Editing a nanobody against FliE

The target is the flagellar hook-basal body complex protein FliE from Sulfurihydrogenibium.

Target sequence: MKVEGLNTLPLKIDQETQINSQEKQSFADILKNFIQDVNNDLLTAKQVGQDLAVGKVENIQEAMYLIEKADISFKLLTEIRNKALEAYQEIMRMQV

Starting nanobody, numbered sequentially along the chain rather than by an antibody scheme: EVQLVESGGGLVQAGGSLRLSCVASGIDVSTSFMAWYRQPPGNERDWVATILMRHTGYADSVKGRFTVSRDNAKNTLYLQMNSLEPEDTATYYCWDFLRDIWGQGTLVTVSS

This is the structural model for those sequences.
Amino acid sequence: MKVEGLNTLPLKIDQETQINSQEKQSFADILKNFIQDVNNDLLTAKQVGQDLAVGKVENIQEAMYLIEKADISFKLLTEIRNKALEAYQEIMRMQV
Amino acid sequence: EVQLVESGGGLVQAGGSLRLSCVASGIDVSTSFMAWYRQPPGNERDWVATILMRHTGYADSVKGRFTVSRDNAKNTLYLQMNSLEPEDTATYYCWDFLRDIWGQGTLVTVSS
Repeated sequence: MKVEGLNTLPLKIDQETQINSQEKQSFADILKNFIQDVNNDLLTAKQVGQDLAVGKVENIQEAMYLIEKADISFKLLTEIRNKALEAYQEIMRMQV
Repeated sequence: EVQLVESGGGLVQAGGSLRLSCVASGIDVSTSFMAWYRQPPGNERDWVATILMRHTGYADSVKGRFTVSRDNAKNTLYLQMNSLEPEDTATYYCWDFLRDIWGQGTLVTVSS
């Protein structure tokens, strides 16, 4: 979060800015890919749940594992969202 | 009570390898959002690597040389460091995003 200074600033400052950008970009990419995984896990759990209801499941233990996986993934996403919201709310309080 | 304890640091020659461990208690590493940072002597803490479930990210300066991984049975986060350079000399910390908890750090010194 450093503001670009005069053109005479050393390359070291650009490197530090690039490092912070890499962290932010990697964090965003990881989170985006994780959200996609959660969505896929939820869709899989929905399909497996429908198959269970009509007796189409051959391996019940794997079916229950897929449902639990979706629950775990979604709970983790919810925790991440709550942490981010908490940080945002604190920033907004400081600005007022 | 959440605690993170790093270990595995030490003195290693340039070109060498070292594996750092971060043993967690009070959280489940397999479903955590965690990262490795390092603080070179006299400098600020720099990001090294991040892991969330199966997804990982690395700083360009360590990409291809460092690998973050987990052992869920031991509730431990690892940082495998290969092709070490003197510029990798730092105190390495693991960090848990959700609880904003840091370990005490483990010192890595890479000699020429």

All structures and effects described here are computational predictions, evaluated where the two proteins meet, and none has been measured.

Problem: Thr31, in the binder's CDR1, only grazes the target's Ile72 and Leu76. How does T31H compare with the starting design, our first reference?

Solution: The edit is predicted to be harmless, with no real gain, and is not kept. His31 rests against Ile72, but the binder's Leu52 loses its contact with the target's Leu76. The two changes may simply cancel.

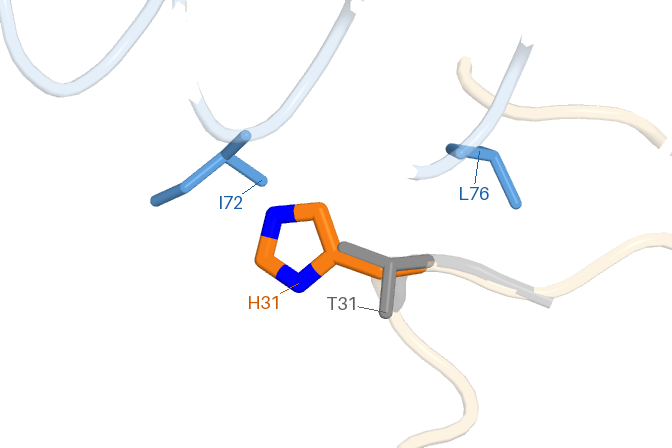
T31H beside the target's Ile72 and Leu76, with the old side chain in gray, the new one in orange and target residues in blue. These views use one predicted model apiece and draw its polar contacts as dashes; only those that persist from model to model count as bonds in the text.

Problem: In CDR3, the binder's Phe97 lies against the target's Phe27 and Lys83. What happens when F97M replaces its ring with a flexible chain?

Solution: The swap is computed to be about neutral, so the reference stands. Met97 keeps the Phe27 contact and lets go of Lys83. A greasy side chain without a ring apparently serves about as well here.

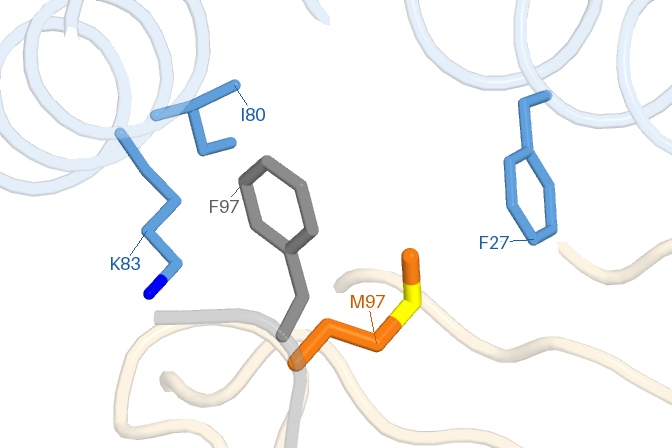
F97M with the target's Phe27, Ile80 and Lys83.

Problem: Arg54, in the binder's CDR2, forms a salt bridge with the target's Asp37. What does R54S do?

Solution: It is predicted to be harmful and is dropped. Ser54 hardly reaches Asp37. The binder's Trp47 picks up a contact with the target's Phe27, but that probably cannot repay the loss of the charge pair, which a short, neutral serine has no way to form.

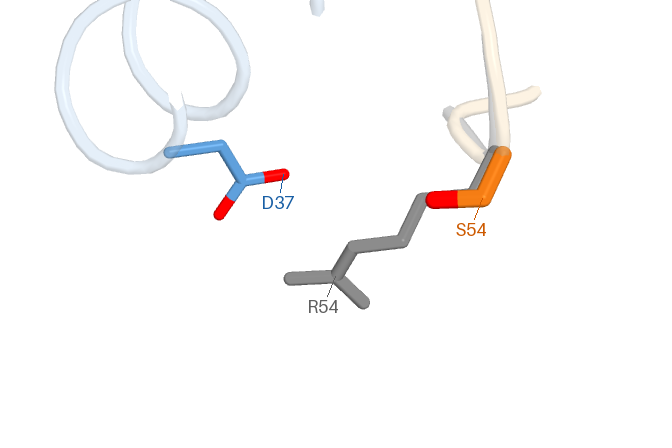
R54S next to the target's Asp37.

Problem: The binder's Gly57, also in CDR2, makes only faint contact with the target's Ser26 and Ile30. How does G57D fare?

Solution: This variant is predicted to be harmless but no better, and Gly57 stays. Asp57 hydrogen-bonds to Ser26 and leans on both Ser26 and Ile30, while the binder's Leu52 gains a contact with the target's Leu31. The cost of partly removing a charged group from water may offset these additions.

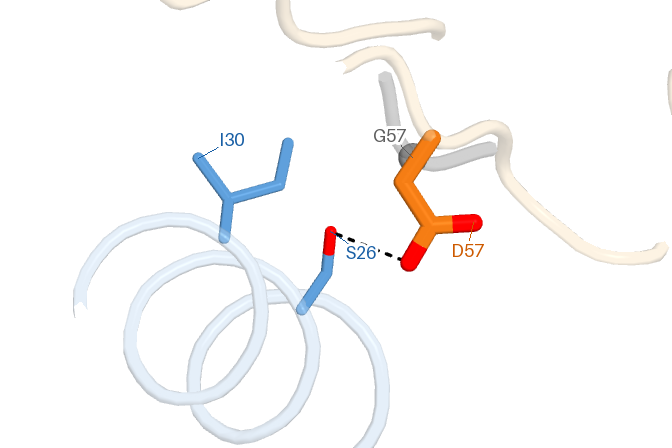
G57D with the target's Ser26 and Ile30.

Problem: Leu98, in the binder's CDR3, sits against the target's Glu79 and Ile80. What is the effect of the polar edit L98Q?

Solution: The computed effect is roughly neutral, and the reference is unchanged. Gln98 stays against Glu79 and hydrogen-bonds to it, but gives up Ile80. This looks like an even trade of a hydrophobic contact for a polar one.

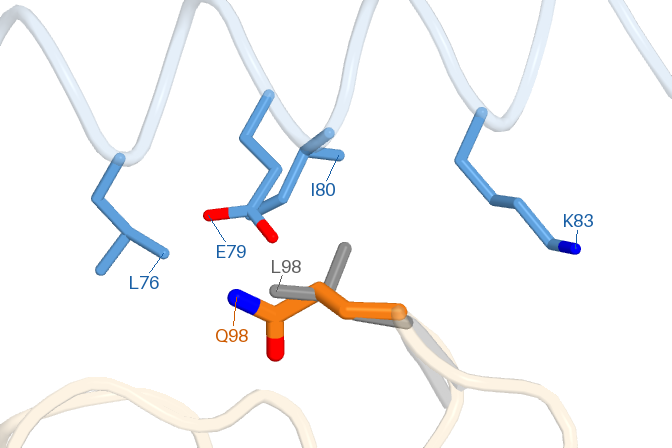
L98Q among the target's Leu76, Glu79, Ile80 and Lys83.

Problem: The binder's His55, in CDR2, touches the target's Ile30, Asn33 and Phe34 and hydrogen-bonds to Asp37. What comes of H55I?

Solution: The edit is computed to be highly unfavorable and is discarded. The variant cannot be placed on the target with confidence, so there are no new contacts to read. Histidine offers a flat ring and a hydrogen-bonding group together, and isoleucine's lack of both is a plausible cause.

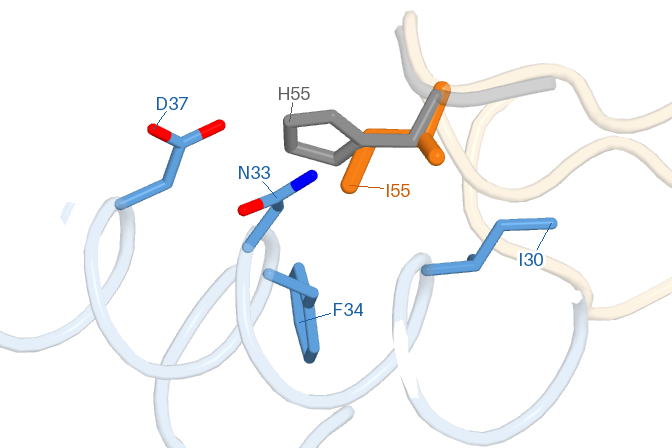
H55I laid onto the reference pose, near the target's Ile30, Asn33, Phe34 and Asp37.

Problem: Phe33, in the binder's CDR1, presses against the target's Phe27 and Ile80. How does the smaller side chain of F33V do?

Solution: F33V is computed to be favorable, and this variant becomes the reference. Val33 holds on to Ile80 but no longer meets Phe27. Losing a contact does not explain a gain, though the large ring may have been crowding a spot where valine fits more easily.

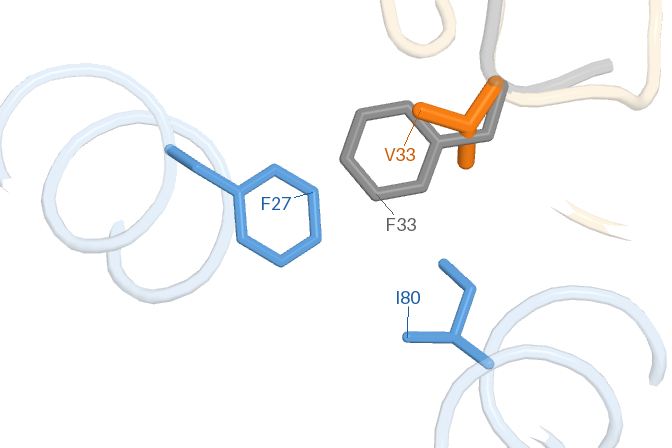
F33V with the target's Phe27 and Ile80.

Problem: In the new reference, the binder's Leu98 still contacts the target's Glu79 and Ile80. What does L98M change?

Solution: The prediction is that it is very harmful, so Leu98 remains. Met98 keeps both contacts and adds the target's Lys83. The contacts do not account for this result, which is a reminder that touching more residues need not mean fitting better.

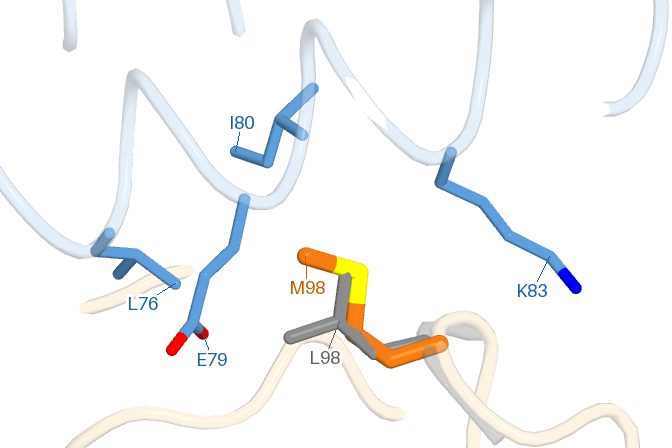
L98M among the target's Leu76, Glu79, Ile80 and Lys83.

Problem: The binder's His55 lies against the target's Ile30, Asn33 and Phe34, with a hydrogen bond to Asp37. How does the positively charged H55K compare?

Solution: It is computed to be strongly unfavorable and is set aside. No reliable binding arrangement emerges. Lysine could in principle pair with Asp37, but like isoleucine it has no ring. Together, the two variants suggest that the site depends on histidine's combination of shape and hydrogen bonding.

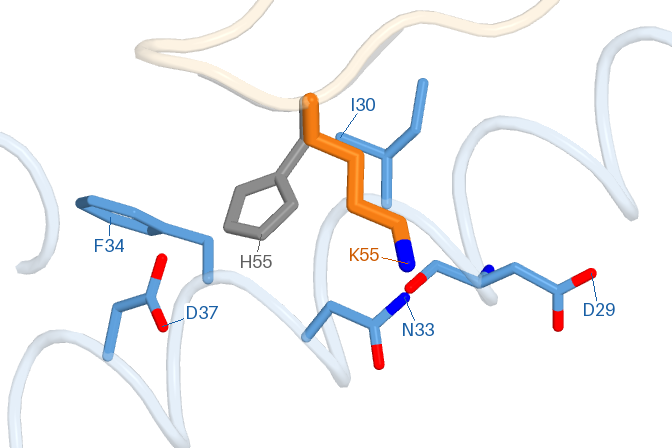
H55K laid onto the reference pose, near the target's Asp29, Ile30, Asn33, Phe34 and Asp37.

Problem: L98Y puts a phenol ring where the binder's Leu98 meets the target's Glu79 and Ile80. What is the result?

Solution: Tyrosine is predicted to be very harmful here, and the reference holds. The model finds no convincing placement for the nanobody. A long, rigid side chain may be hard to fit where leucine sat, but without a dependable structure that is a guess.

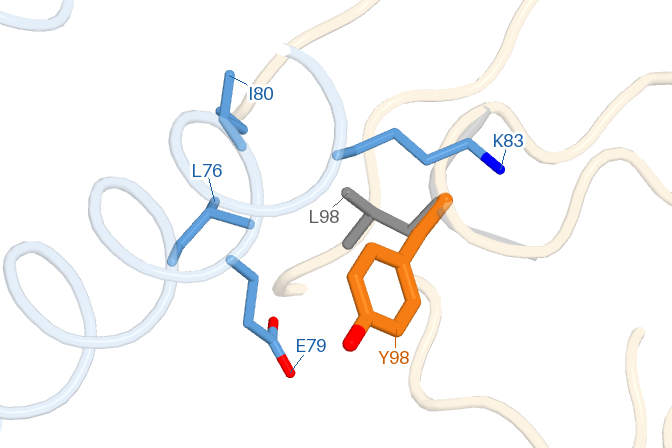
L98Y laid onto the reference pose, among the target's Leu76, Glu79, Ile80 and Lys83.

Problem: The binder's Thr31 brushes the target's Ile72, Leu76 and Glu79, while its Leu52, in CDR2, nestles among the target's Ile30, Phe34, Leu76 and Ile80. How does T31K+L52F fare?

Solution: The pair is computed to be highly unfavorable, and neither edit is kept. The position of the binder becomes uncertain. A larger ring could overfill the hydrophobic space around Leu52, or lysine could sit poorly beside Ile72 and Leu76, and this variant cannot tell the two apart.

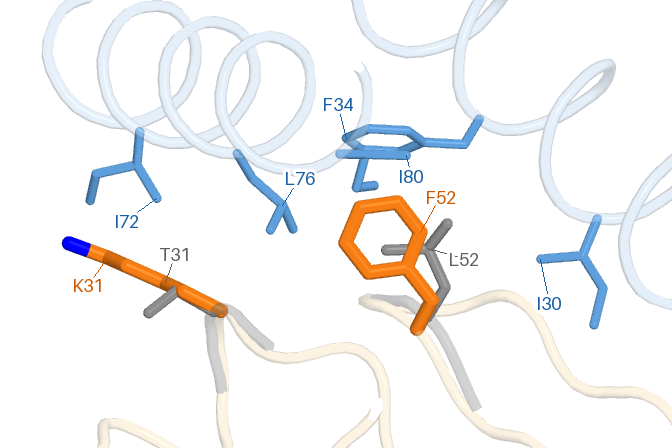
T31K+L52F laid onto the reference pose, with the target's Ile30, Phe34, Ile72, Leu76 and Ile80.

Problem: The binder's Val33 contacts the target's Ile80, and its Ala59, in CDR2, just skims the target's Gln22. What does V33I+A59S do?

Solution: Although each edit adds very little bulk, together they are predicted to be severely harmful and are dropped. No trustworthy complex is obtained. Crowding at position 33 would agree with the gain from F33V, but the serine could also be responsible.

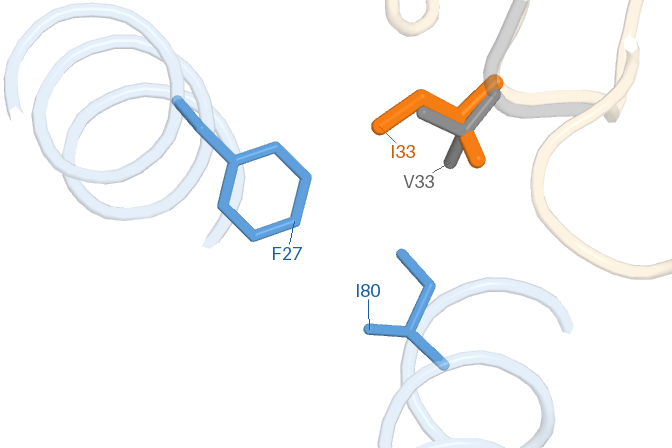
The V33I edit of this pair, with the target's Phe27 and Ile80.

Problem: Ser32, in the binder's CDR1, is in slight contact with the target's Leu76, and the binder's Phe97 now rests only on the target's Lys83. What about S32T+F97Y?

Solution: This combination is predicted to be helpful, and both edits enter the reference. Thr32 still only grazes Leu76. Tyr97 contacts the target's Phe27 as well as Lys83, and the binder's Val33 now reaches Phe27 too. Closer packing around Phe27 is a likely reason, though neither edit can be credited alone.

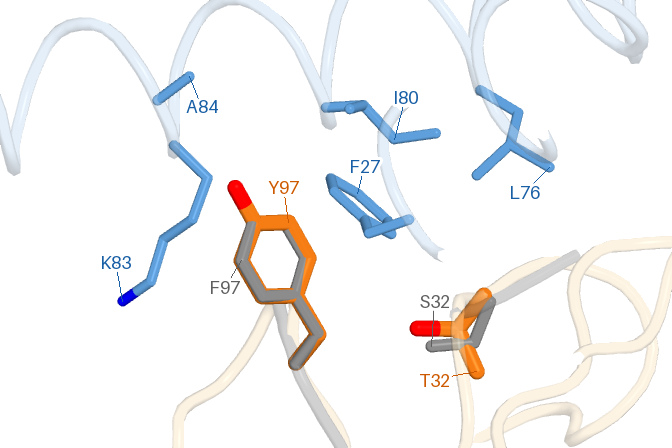
S32T+F97Y with the target's Phe27, Leu76, Ile80, Lys83 and Ala84.

Problem: Met53, in the binder's CDR2, lies against the target's Phe34 and Leu76. How does M53L, one hydrophobic residue for another, turn out?

Solution: It is computed to be very unfavorable, so Met53 stays. Leu53 touches the same two target residues, leaving the result unexplained by contacts alone. Perhaps methionine's slender, unbranched chain follows this surface in a way that leucine cannot.

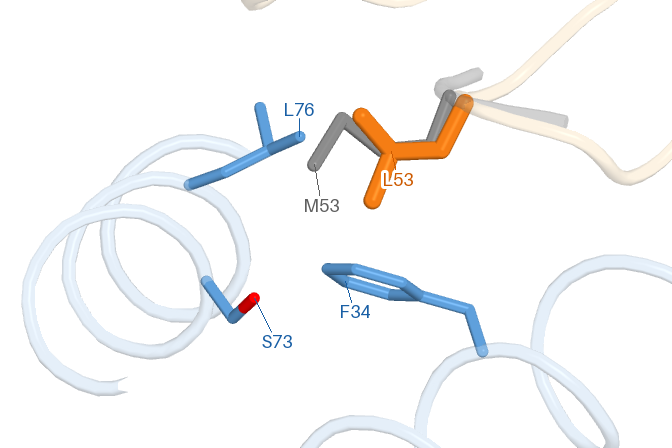
M53L with the target's Phe34, Ser73 and Leu76.

Problem: With Tyr97 now next to it, the binder's Leu98 continues to contact the target's Glu79 and Ile80. What does L98F bring?

Solution: The edit is predicted to be harmful and is not carried forward. Phe98 spreads across the target's Leu76, Glu79, Ile80 and Lys83, and a hydrogen bond involving the backbone forms with Lys83. As with methionine, the wider reach brings no benefit, and the contacts do not show why.

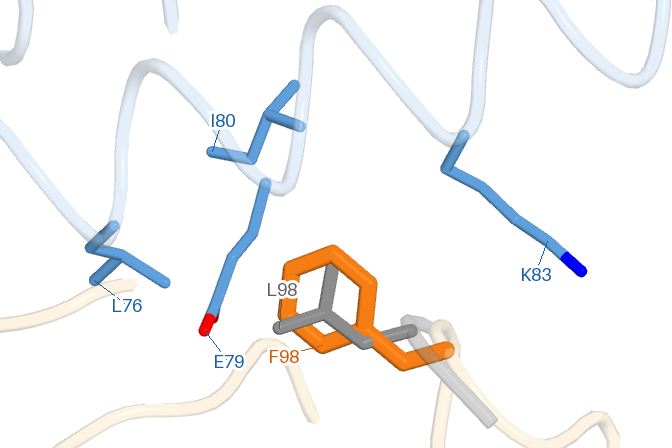
L98F among the target's Leu76, Glu79, Ile80 and Lys83.

Problem: The binder's Arg54 pairs with the target's Asp37, and its Leu98 rests on the target's Glu79 and Ile80. How does R54W+L98V compare with the reference?

Solution: The double edit is computed to be strongly unfavorable, and the reference is retained. The prediction settles on no dependable orientation. Tryptophan cannot form the salt bridge, and valine has less reach than leucine. Earlier variants show that both positions are sensitive, so either edit or both could be the cause.

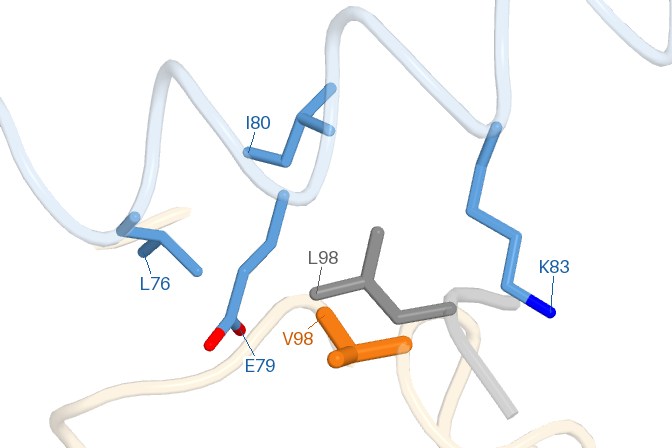
The L98V edit of this pair, among the target's Leu76, Glu79, Ile80 and Lys83.

Problem: L98G removes the binder side chain that meets the target's Glu79 and Ile80. What follows?

Solution: Glycine is predicted to be very harmful and is not adopted. Gly98 makes only glancing contact with the target's Glu79 and Lys83, and the binder's Val33 loses the target's Phe27. The edit probably leaves a gap and may loosen CDR3. Since larger residues also fare badly, the site seems to prefer something close to leucine in length and shape.

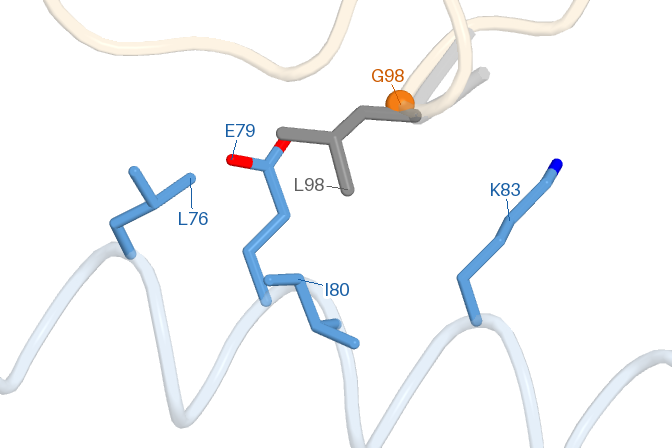
L98G among the target's Leu76, Glu79, Ile80 and Lys83.

Problem: The binder's Gly57 lies just within reach of the target's Ser26 and Ile30. What does a hydrophobic side chain do there, in G57L?

Solution: G57L is computed to be highly unfavorable, and glycine is kept. Leu57 contacts the target's Ser26, Phe27 and Ile30, but the nanobody shifts. Its Val33 leaves Phe27, and its framework residue Tyr37 loses both its hydrogen bond and its packing with the target's Glu23. Leucine seems to wedge the binder out of place, whereas the smaller, polar aspartate was accommodated.

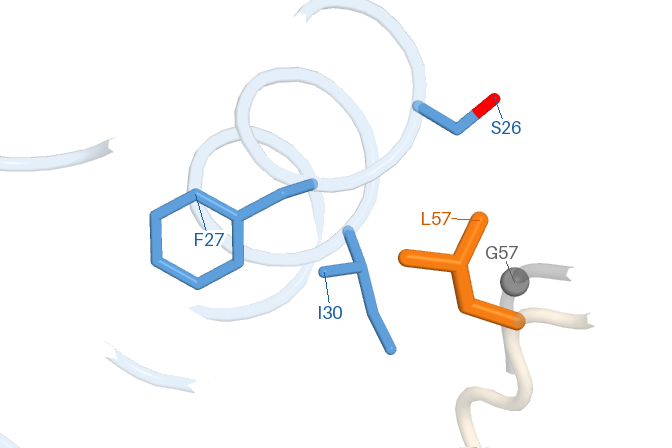
G57L with the target's Ser26, Phe27 and Ile30.

Problem: The binder's Ala59 has only a light touch on the target's Gln22. What does a hydrophobic side chain do there, in A59L?

Solution: This edit is predicted to be helpful and joins the reference. Leu59 reaches the target's Ile19. The longer side chain likely adds a hydrophobic contact toward the edge of the interface, where there appears to be room for it.

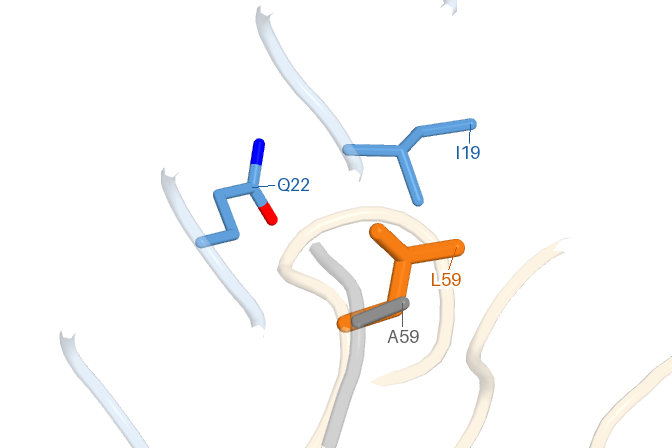
A59L with the target's Ile19 and Gln22.

That variant is the best of the run. It carries S32T+F33V+A59L+F97Y, has a confidently modelled interface, and is computed to be far more favorable than the start.

Final sequence: EVQLVESGGGLVQAGGSLRLSCVASGIDVSTTVMAWYRQPPGNERDWVATILMRHTGYLDSVKGRFTVSRDNAKNTLYLQMNSLEPEDTATYYCWDYLRDIWGQGTLVTVSS

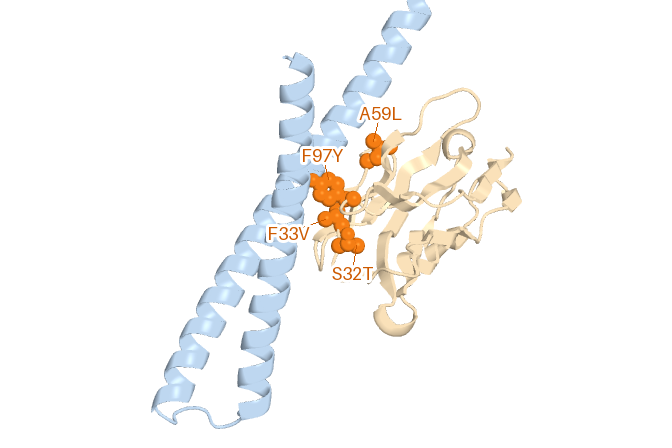
The final complex, with the target in pale blue, the binder in pale orange and the side chains that differ from the start as orange spheres.

The predictions favor a binder that closely fits the hydrophobic helical surface formed by FliE's Phe27, Ile30, Phe34, Leu76 and Ile80. The binder's Leu52 sits amid this patch, with Thr50 and a flexible Met53 alongside. Binder position 33 does better with a compact valine than with phenylalanine, and Tyr97, introduced together with Thr32, spans the target's Phe27 and Lys83. Position 98 prefers leucine, with glutamine the only replacement tolerated, and that on the starting design.

Around the patch, the predictions favor specific partners. The target's Asp37 is best served by a positive Arg54 and a hydrogen-bonding His55 ring on the binder. The target's Gln22, Glu23 and Ser26 are met by the binder's framework residues Tyr37, Trp47 and Asp60, which were never edited. The target's Ile19 suits a hydrophobic residue at binder position 59 and also touches the binder's Asp46. The binder's Glu44 lies near the like-charged Glu16 of the target, a possible liability that remains untested.

The binder edits to avoid, according to these predictions, are removing the charge at 54, exchanging His55 for isoleucine or lysine, putting leucine at 53 or 57, and enlarging or deleting the side chain at 98. On this target, extra contacts alone are a poor guide, and the computed gains come with modest changes that leave the Asp37 pairing and the central hydrophobic contacts in place.